Scientist: The target is the transcriptional repressor RbsR: MTSDFEFGGGFSAMQQLLALPQRPQAVFVGNDAMAVGAYQALYQAGLQIPQDMALVGYDDIELARYMTPPLTTIHQPKDELGELAIDVLIHRMADPQQIQQRVQLTPELVVRGSA

The starting nanobody, numbered sequentially along its chain, is: QVQLVESGGGLVQPGGSLRLSCAASGSNFSSNVMGWYRQAPGKQRELVAHIHPDGRTDYADSVKGRFTISRDNAKNTVYLQMNSLKPEDTAVYYCNERGYLGGFLLRSENGALDSWGQGTQVTVSS

Predicted complex (target, then binder):
């Protein structure tokens, strides 16, 4: 599926994702605007962020800090950081002390409440 | 459906080299993260290397400096050049393509949402 508009595209993609037999633990969303749509889809499904699914956005738009929960994202985007950021955040449940050190090594990663 | 087919495995002496290939079909290969994982008998499958669409690479510590991952987007093929092979490298090697849906990169601890090849055996033994 190709997103036509970022908000609607994020909503539709998340709805399709939630229809899968197995739900991902985390997703990297191609930009923060798509994350807004994804949030709404998760809300309508009765799912909590990050407890049922962690999300990481991209771009650090102004809205990201005012979403509920505030969106973890990447400031001053470079493509190489998205994969690293989500891998770091997936491991935080297993070793919170080690997660703190890895976050310090990725200064473009803005950690908020969505991961 | 994404299909991933590995080749290039075999038996090699310690210190030897092998080159693995993985041909992908039915995927958006040039835009996706590709990788190699391995599973030794009685162990969990572990990451060996990733290569990103822009050419960035990541390696497990145990293979850095010995293994090189590369990709050829024109042939939809990812490679793993394995040099200075050790008995500890003995495993089934699997090609991996990260799960995507609607522009979302999907993550699960078990890679259950990724695409996986059938695996190719690499045996390093004297």
């Amino acid at each position: 599926m190709t997103s036509d508009f970022e908000f609607g595209g994020g909503f539709s993609a998340m709805q399709q994702l939630l229809a899968l037999p197995q739900r991902p633990q985390a997703v990297f969303v191609g930009n923060d605007a798509m994350a807004v749509g994804a949030y709404q889809a998760l809300y309508q499904a009765g799912l909590q962020i990050p407890q049922d699914m962690a999300l990481v956005g991209y771009d650090d738009i102004e809205l990201a800090r005012y979403m509920t929960p505030p969106l973890t994202t990447i400031h001053q985007p470079k493509d190489e950081l998205g994969e690293l950021a989500i891998d770091v955040l997936i491991h935080r449940m297993a070793d919170p002390q080690q997660i703190q050190q890895r976050v310090q090594l990725t200064p473009e990663l803005v950690v908020r409440g969505s991961a | 459906q994404v299909q991933l087919v590995e080749s290039g495995g075999g038996l090699v002496q310690p210190g030897g080299s092998l080159r693995l290939s993985c041909a992908a079909s039915g995927s958006n290969f040039s835009s996706n993260v590709m990788g190699w994982y391995r599973q030794a008998p009685g162990k969990q499958r572990e990451l060996v290397a990733h290569i990103h669409p822009d050419g960035r690479t990541d390696y497990a510590d145990s293979v850095k400096g010995r293994f090189t991952i590369s990709r050829d987007n024109a042939k939809n093929t990812v490679y793993l050049q394995m040099n200075s092979l050790k008995p500890e490298d003995t495993a089934v090697y699997y090609c991996n393509e990260r799960g995507y849906l609607g522009g979302f990169l999907l993550r699960s601890e078990n890679g259950a949402l990724d695409s996986w090849g059938q695996g190719t055996q690499v045996t390093v033994s004297s």

All structures and effects here come from comparing computed models, not from measurements.

The first variant combines Asp54Lys and Arg107Phe. The binder's Asp54, in CDR2, sits near target Glu80. Its Arg107, in CDR3, forms backbone hydrogen bonds with target Gln25 and Ala26, touches Ala26, Ile86 and Ile90, and makes a salt bridge with Asp87. Gain, loss, or wash?

Colleague: A predicted gain, so this becomes the baseline. The pose shifts, Lys54 has no stable partner, and Phe107 keeps the backbone bonds and Ala26 contact. Relieving charge repulsion may help, but neither mutation is tested alone.

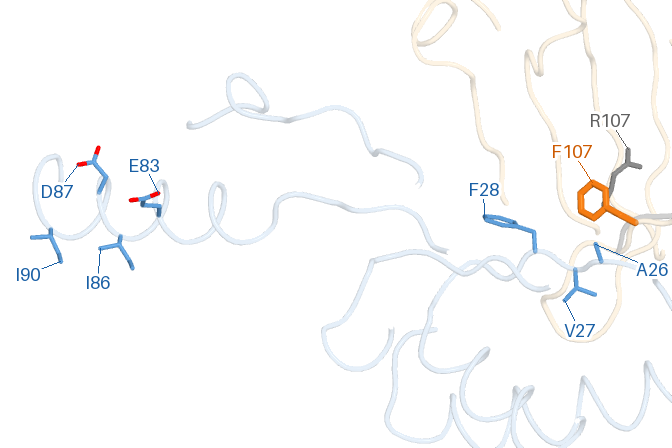
Arg107Phe near target Ala26, Asp87 and Ile90, with the old side chain gray, the new one orange and target residues blue. Dashes in these pictures mark polar contacts in a single prediction; the text counts only contacts that most of the models share.

Scientist: In CDR3, Gly103 grazes target Phe28, Val29 and Gly30, while Ser108 brushes Gln25. Would Gly103His with Ser108Asn be a step backward?

Colleague: Yes, predicted binding worsens sharply, and no reliable pose emerges. The loop may need glycine's small size or flexibility, though Asn108 could also contribute.

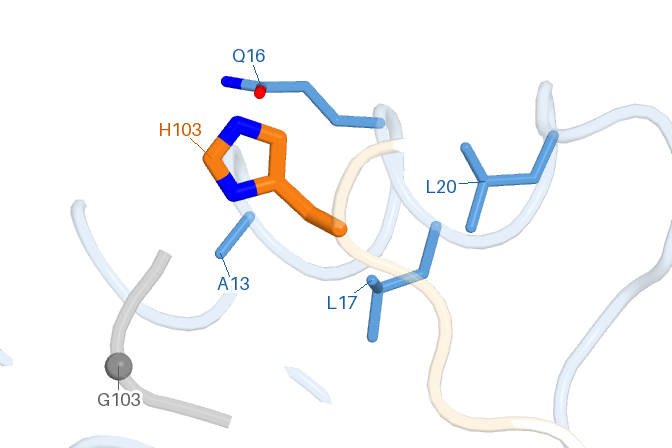
Gly103His, overlaid on the earlier pose, near target Ala13, Gln16 and Leu17.

Scientist: The binder's Leu101 rests against target Gln16, Leu17 and Leu20, and Leu105 meets Phe28 through packing and a backbone hydrogen bond. Does binding go down after Leu101Asp and Leu105Arg?

Colleague: Yes, it is predicted to fall steeply, leaving the binder's placement uncertain. Putting charges against largely nonpolar surfaces is probably costly.

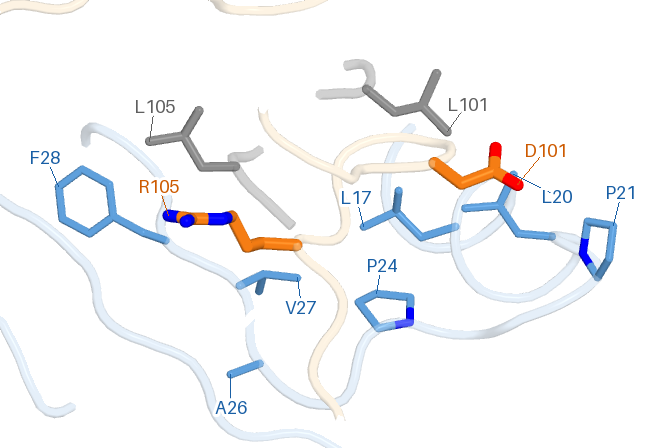
Leu101Asp and Leu105Arg, overlaid on the earlier pose, near target Leu17, Leu20 and Phe28.

Scientist: Next to the lightly touching Gly103, the binder's Phe104 nestles among target Gly10, Ala13, Leu17, Val27, Val29 and Ala38. What is the effect of Gly103Tyr with Phe104Tyr?

Colleague: Negative, and strongly so in the prediction, with no dependable pose. Bulk at 103 or a hydroxyl in that greasy pocket could be responsible.

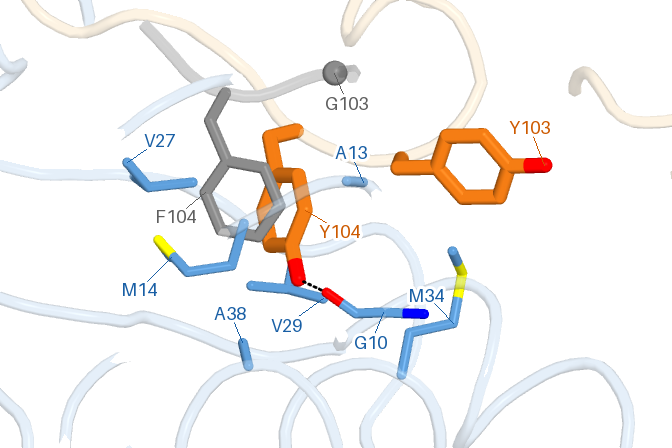
Gly103Tyr and Phe104Tyr with target Ala13, Val27, Val29 and Ala38.

Scientist: Does Leu105Ser, replacing the leucine against target Phe28, strengthen binding?

Colleague: No, predicted binding stays about the same, and the baseline keeps leucine. Serine retains both the backbone bond and the Phe28 contact, suggesting that the main chain matters most here.

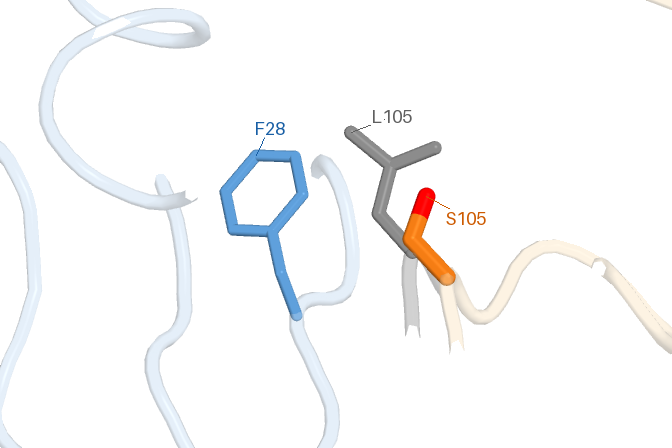
Leu105Ser beside target Phe28, with the old binder overlaid on the new pose.

Scientist: Phe104Asn alone removes the ring from the target's nonpolar pocket. Gain, loss, or wash?

Colleague: A large predicted loss, with no trustworthy pose. Small, polar asparagine probably cannot fill this space between the target's helices and strand.

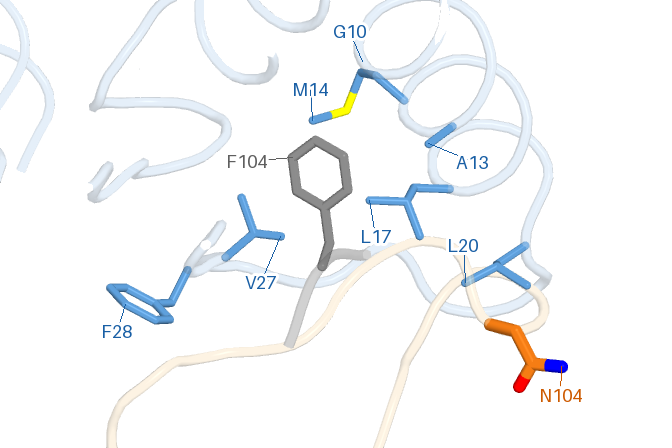
Phe104Asn, overlaid on the earlier pose, near target Gly10, Ala13, Leu17 and Val27.

Scientist: The binder's Phe107 lies along target Gln25 and Ala26, and Leu113 touches Pro24. Would Phe107Arg with Leu113Tyr be a step backward?

Colleague: Yes, modelled binding worsens. Arg107 regains the Asp87 salt bridge but loses the backbone bond to Gln25, while Tyr113 still touches Pro24. The salt bridge apparently does not compensate for the other changes.

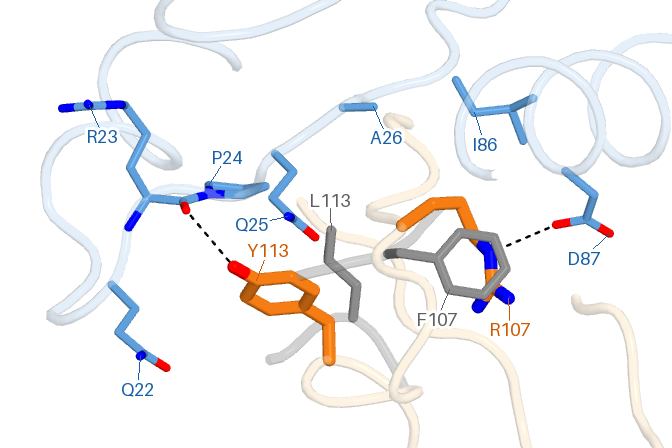
Phe107Arg and Leu113Tyr near target Pro24, Ala26 and Asp87, with the old binder overlaid on the new pose.

Scientist: The binder's Glu109 leans on target Gln25 and hydrogen-bonds to it through the backbone. After Glu109Ser, does binding go down?

Colleague: No, it is predicted to go up, making this the baseline. Ser109 keeps that bond and adds another to Gln25, so a short hydroxyl side chain seems to fit better.

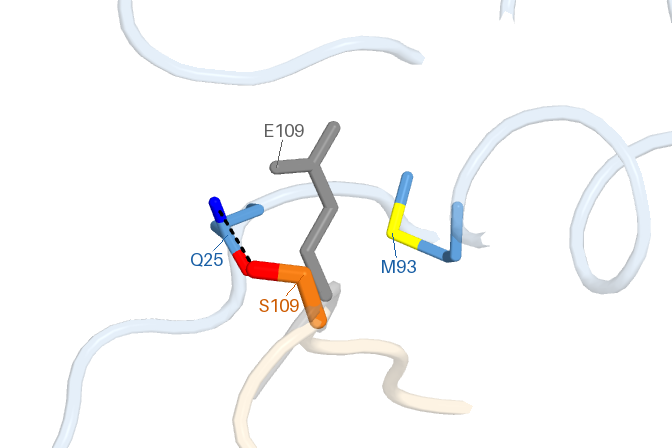
Glu109Ser near target Gln25 and Met93, with the old binder overlaid on the new pose.

Scientist: The binder's Arg56 now has no lasting contact, and Ala112 touches target Gln22. What do Arg56Met and Ala112His do?

Colleague: Neutral is the prediction, so neither is kept. Met56 stays unengaged and His112 still touches Gln22, which may explain the tolerance.

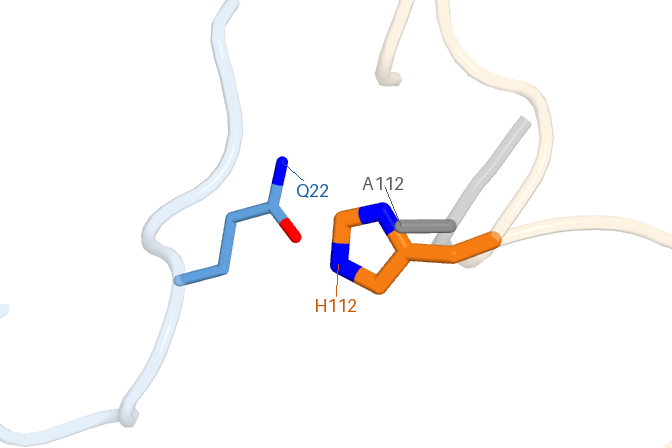
Ala112His beside target Gln22.

Scientist: With the binder's Phe107 on target Ala26 and Ser108 skimming Gln25, does Phe107Leu plus Ser108Tyr strengthen binding?

Colleague: No, predicted binding gets much weaker. Leu107 adds target Leu89, Ile90 and Met93, and Tyr108 covers Gln22 through Pro24. However, the pose shifts and the binder's Leu113 loses Pro24, perhaps displaced by the tyrosine.

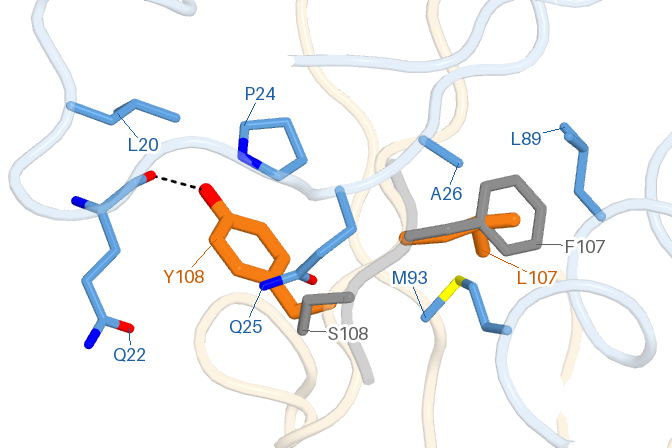
Phe107Leu and Ser108Tyr with target Gln22, Pro24, Leu89 and Met93.

Scientist: In CDR3, Gly99 has no regular partner and Leu113 touches only target Pro24. Gly99Ala with Leu113Phe: gain, loss, or wash?

Colleague: A computed gain, and both join the baseline. Phe113 spans the target's Gln22, Arg23 and Pro24 loop, while the binder's Asn110 gains a hydrogen bond to Gln22 and Ser108 settles against Gln25. Broader packing may help, though Ala99, still unengaged, could steady CDR3.

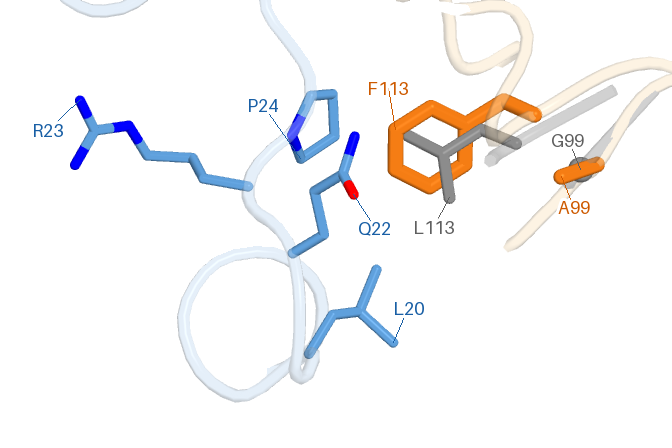
Gly99Ala and Leu113Phe with target Gln22, Arg23 and Pro24.

Scientist: The binder's Gly102 grazes target Ala13 and Met34, and Phe107 now touches Ala26 and Ile90. Would Gly102Asp with Phe107Tyr be a step backward?

Colleague: Yes, predicted binding worsens, although Asp102 hydrogen-bonds to target Gln16 and Tyr107 to the His91 backbone. Those bonds may not repay the cost of stripping water from polar groups.

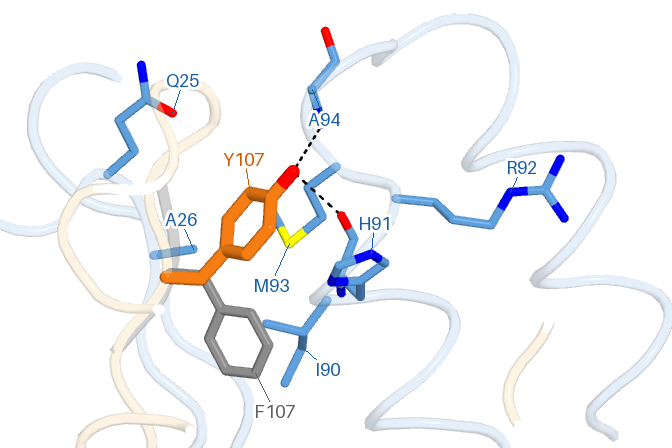
Phe107Tyr with target Ala26, Ile90, His91 and Met93.

Scientist: In CDR2, Asp58 lies against the like-charged target Glu83, while CDR3's Leu101 touches Gln16, Leu17 and Leu20. Does binding drop after Asp58Asn and Leu101Ile?

Colleague: No, it stays level in the model, and the baseline stands. Asn58 touches target Asp79 instead. Ile101 keeps leucine's partners, suggesting that a similar hydrophobic residue suffices.

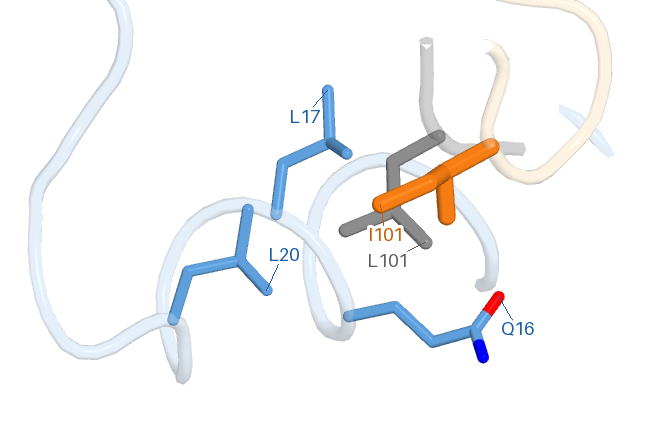
Leu101Ile with target Gln16, Leu17 and Leu20.

Scientist: The binder's Leu106 contacts target Leu17 and Pro24, and Asn110 bonds to Gln22. What is the effect of Leu106Val with Asn110Asp?

Colleague: Negative, by prediction. Those contacts survive and Val106 adds target Val27, but the pose shifts and the binder's Ser108 leaves Gln25. Shorter, branched valine may reseat the loop, though the new charge could matter too.

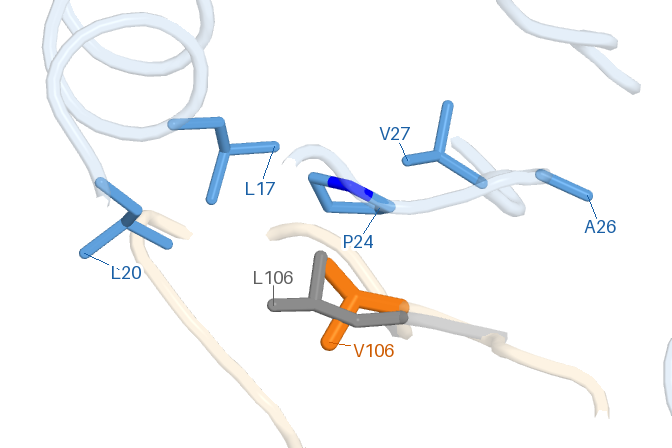
Leu106Val with target Leu17, Pro24 and Val27.

Scientist: Does Leu106Phe with Phe107Met strengthen binding, where leucine meets target Leu17 and Pro24, and phenylalanine meets Ala26 and Ile90?

Colleague: No, computed binding gets far weaker. Both positions keep their partners and Phe106 adds target Leu20, while the binder's Leu101 loses Leu20 and Asn110 loses its Gln22 bond. Crowding is plausible, but the contacts hardly explain so large a drop.

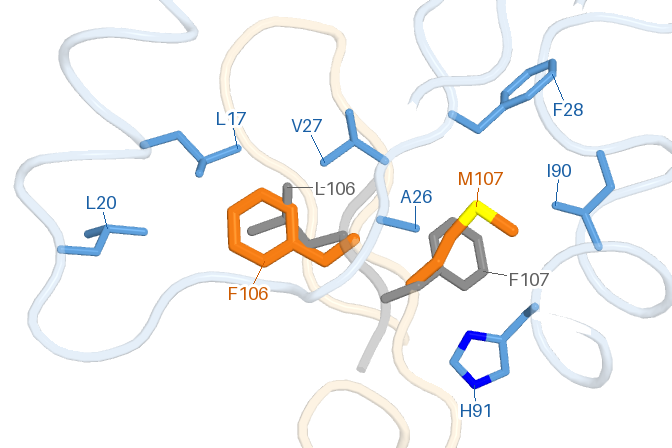
Leu106Phe and Phe107Met with target Leu17, Leu20, Ala26 and Ile90.

Scientist: Now the same Leu106Phe comes with Phe113Met, replacing the ring over target Gln22, Arg23 and Pro24. Gain, loss, or wash?

Colleague: A predicted loss. The pose shifts, both new residues reach target Leu20, and Met113 lacks the Arg23 contact. The binder's Leu101 again loses Leu20, consistent with crowding by Phe106, although its effect is not isolated.

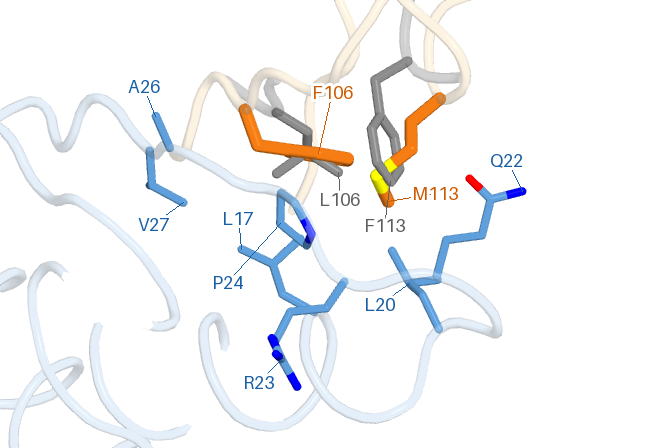
Leu106Phe and Phe113Met with target Leu17, Leu20, Arg23 and Pro24.

Scientist: Would Asp58Asn alone, removing the negative charge against target Glu83, be a step backward?

Colleague: No, the prediction is more like standing still, so aspartate stays. Asn58 still touches Glu83, suggesting that this repulsion costs little.

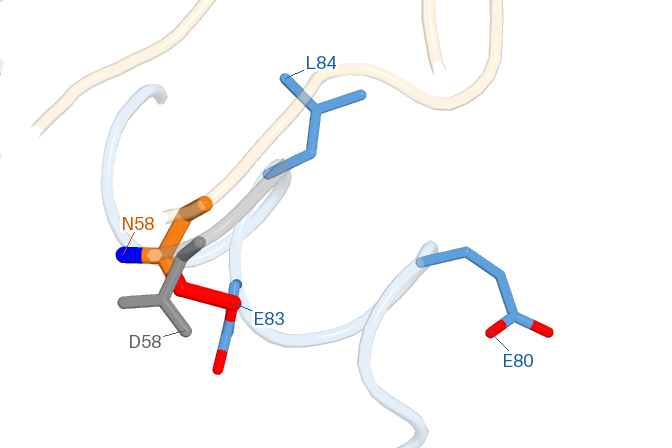
Asp58Asn with target Glu80, Glu83 and Leu84.

Scientist: Which design comes out best overall?

Colleague: The one carrying Asp54Lys, Gly99Ala, Arg107Phe, Glu109Ser and Leu113Phe. It is predicted to bind far better than the start, with moderate confidence in its interface: QVQLVESGGGLVQPGGSLRLSCAASGSNFSSNVMGWYRQAPGKQRELVAHIHPKGRTDYADSVKGRFTISRDNAKNTVYLQMNSLKPEDTAVYYCNERAYLGGFLLFSSNGAFDSWGQGTQVTVSS

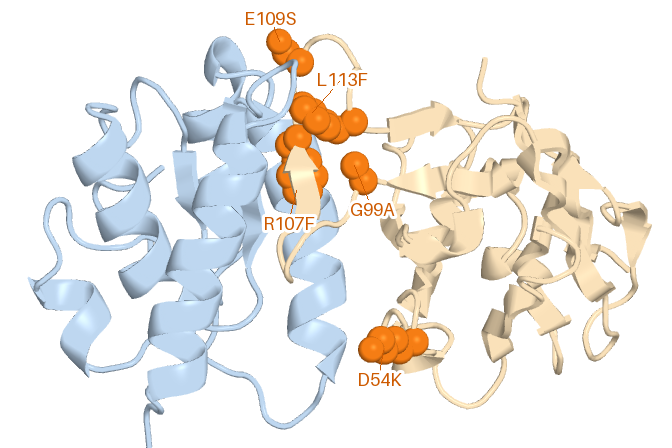
The final complex, with the target pale blue, the binder pale orange and side chains that differ from the start as orange spheres.

Scientist: What does this target want from a binder?

Colleague: The predictions favor a CDR3 whose backbone at 105 and 107 pairs with the target strand from Gln25 to Phe28, with Phe104 filling the neighboring nonpolar pocket. They accept leucine or isoleucine at binder position 101, and leucine or serine at 105, and prefer serine to glutamate at 109, beside target Gln25. On evidence from paired mutations only, they also favor glycines at 102 and 103, leucine at 106, serine at 108, and phenylalanines at 107 and 113.

They argue against polar groups at 104, charges on the target's hydrophobic patch, and extra bulk at 103, 106 or 108, even when it adds contacts.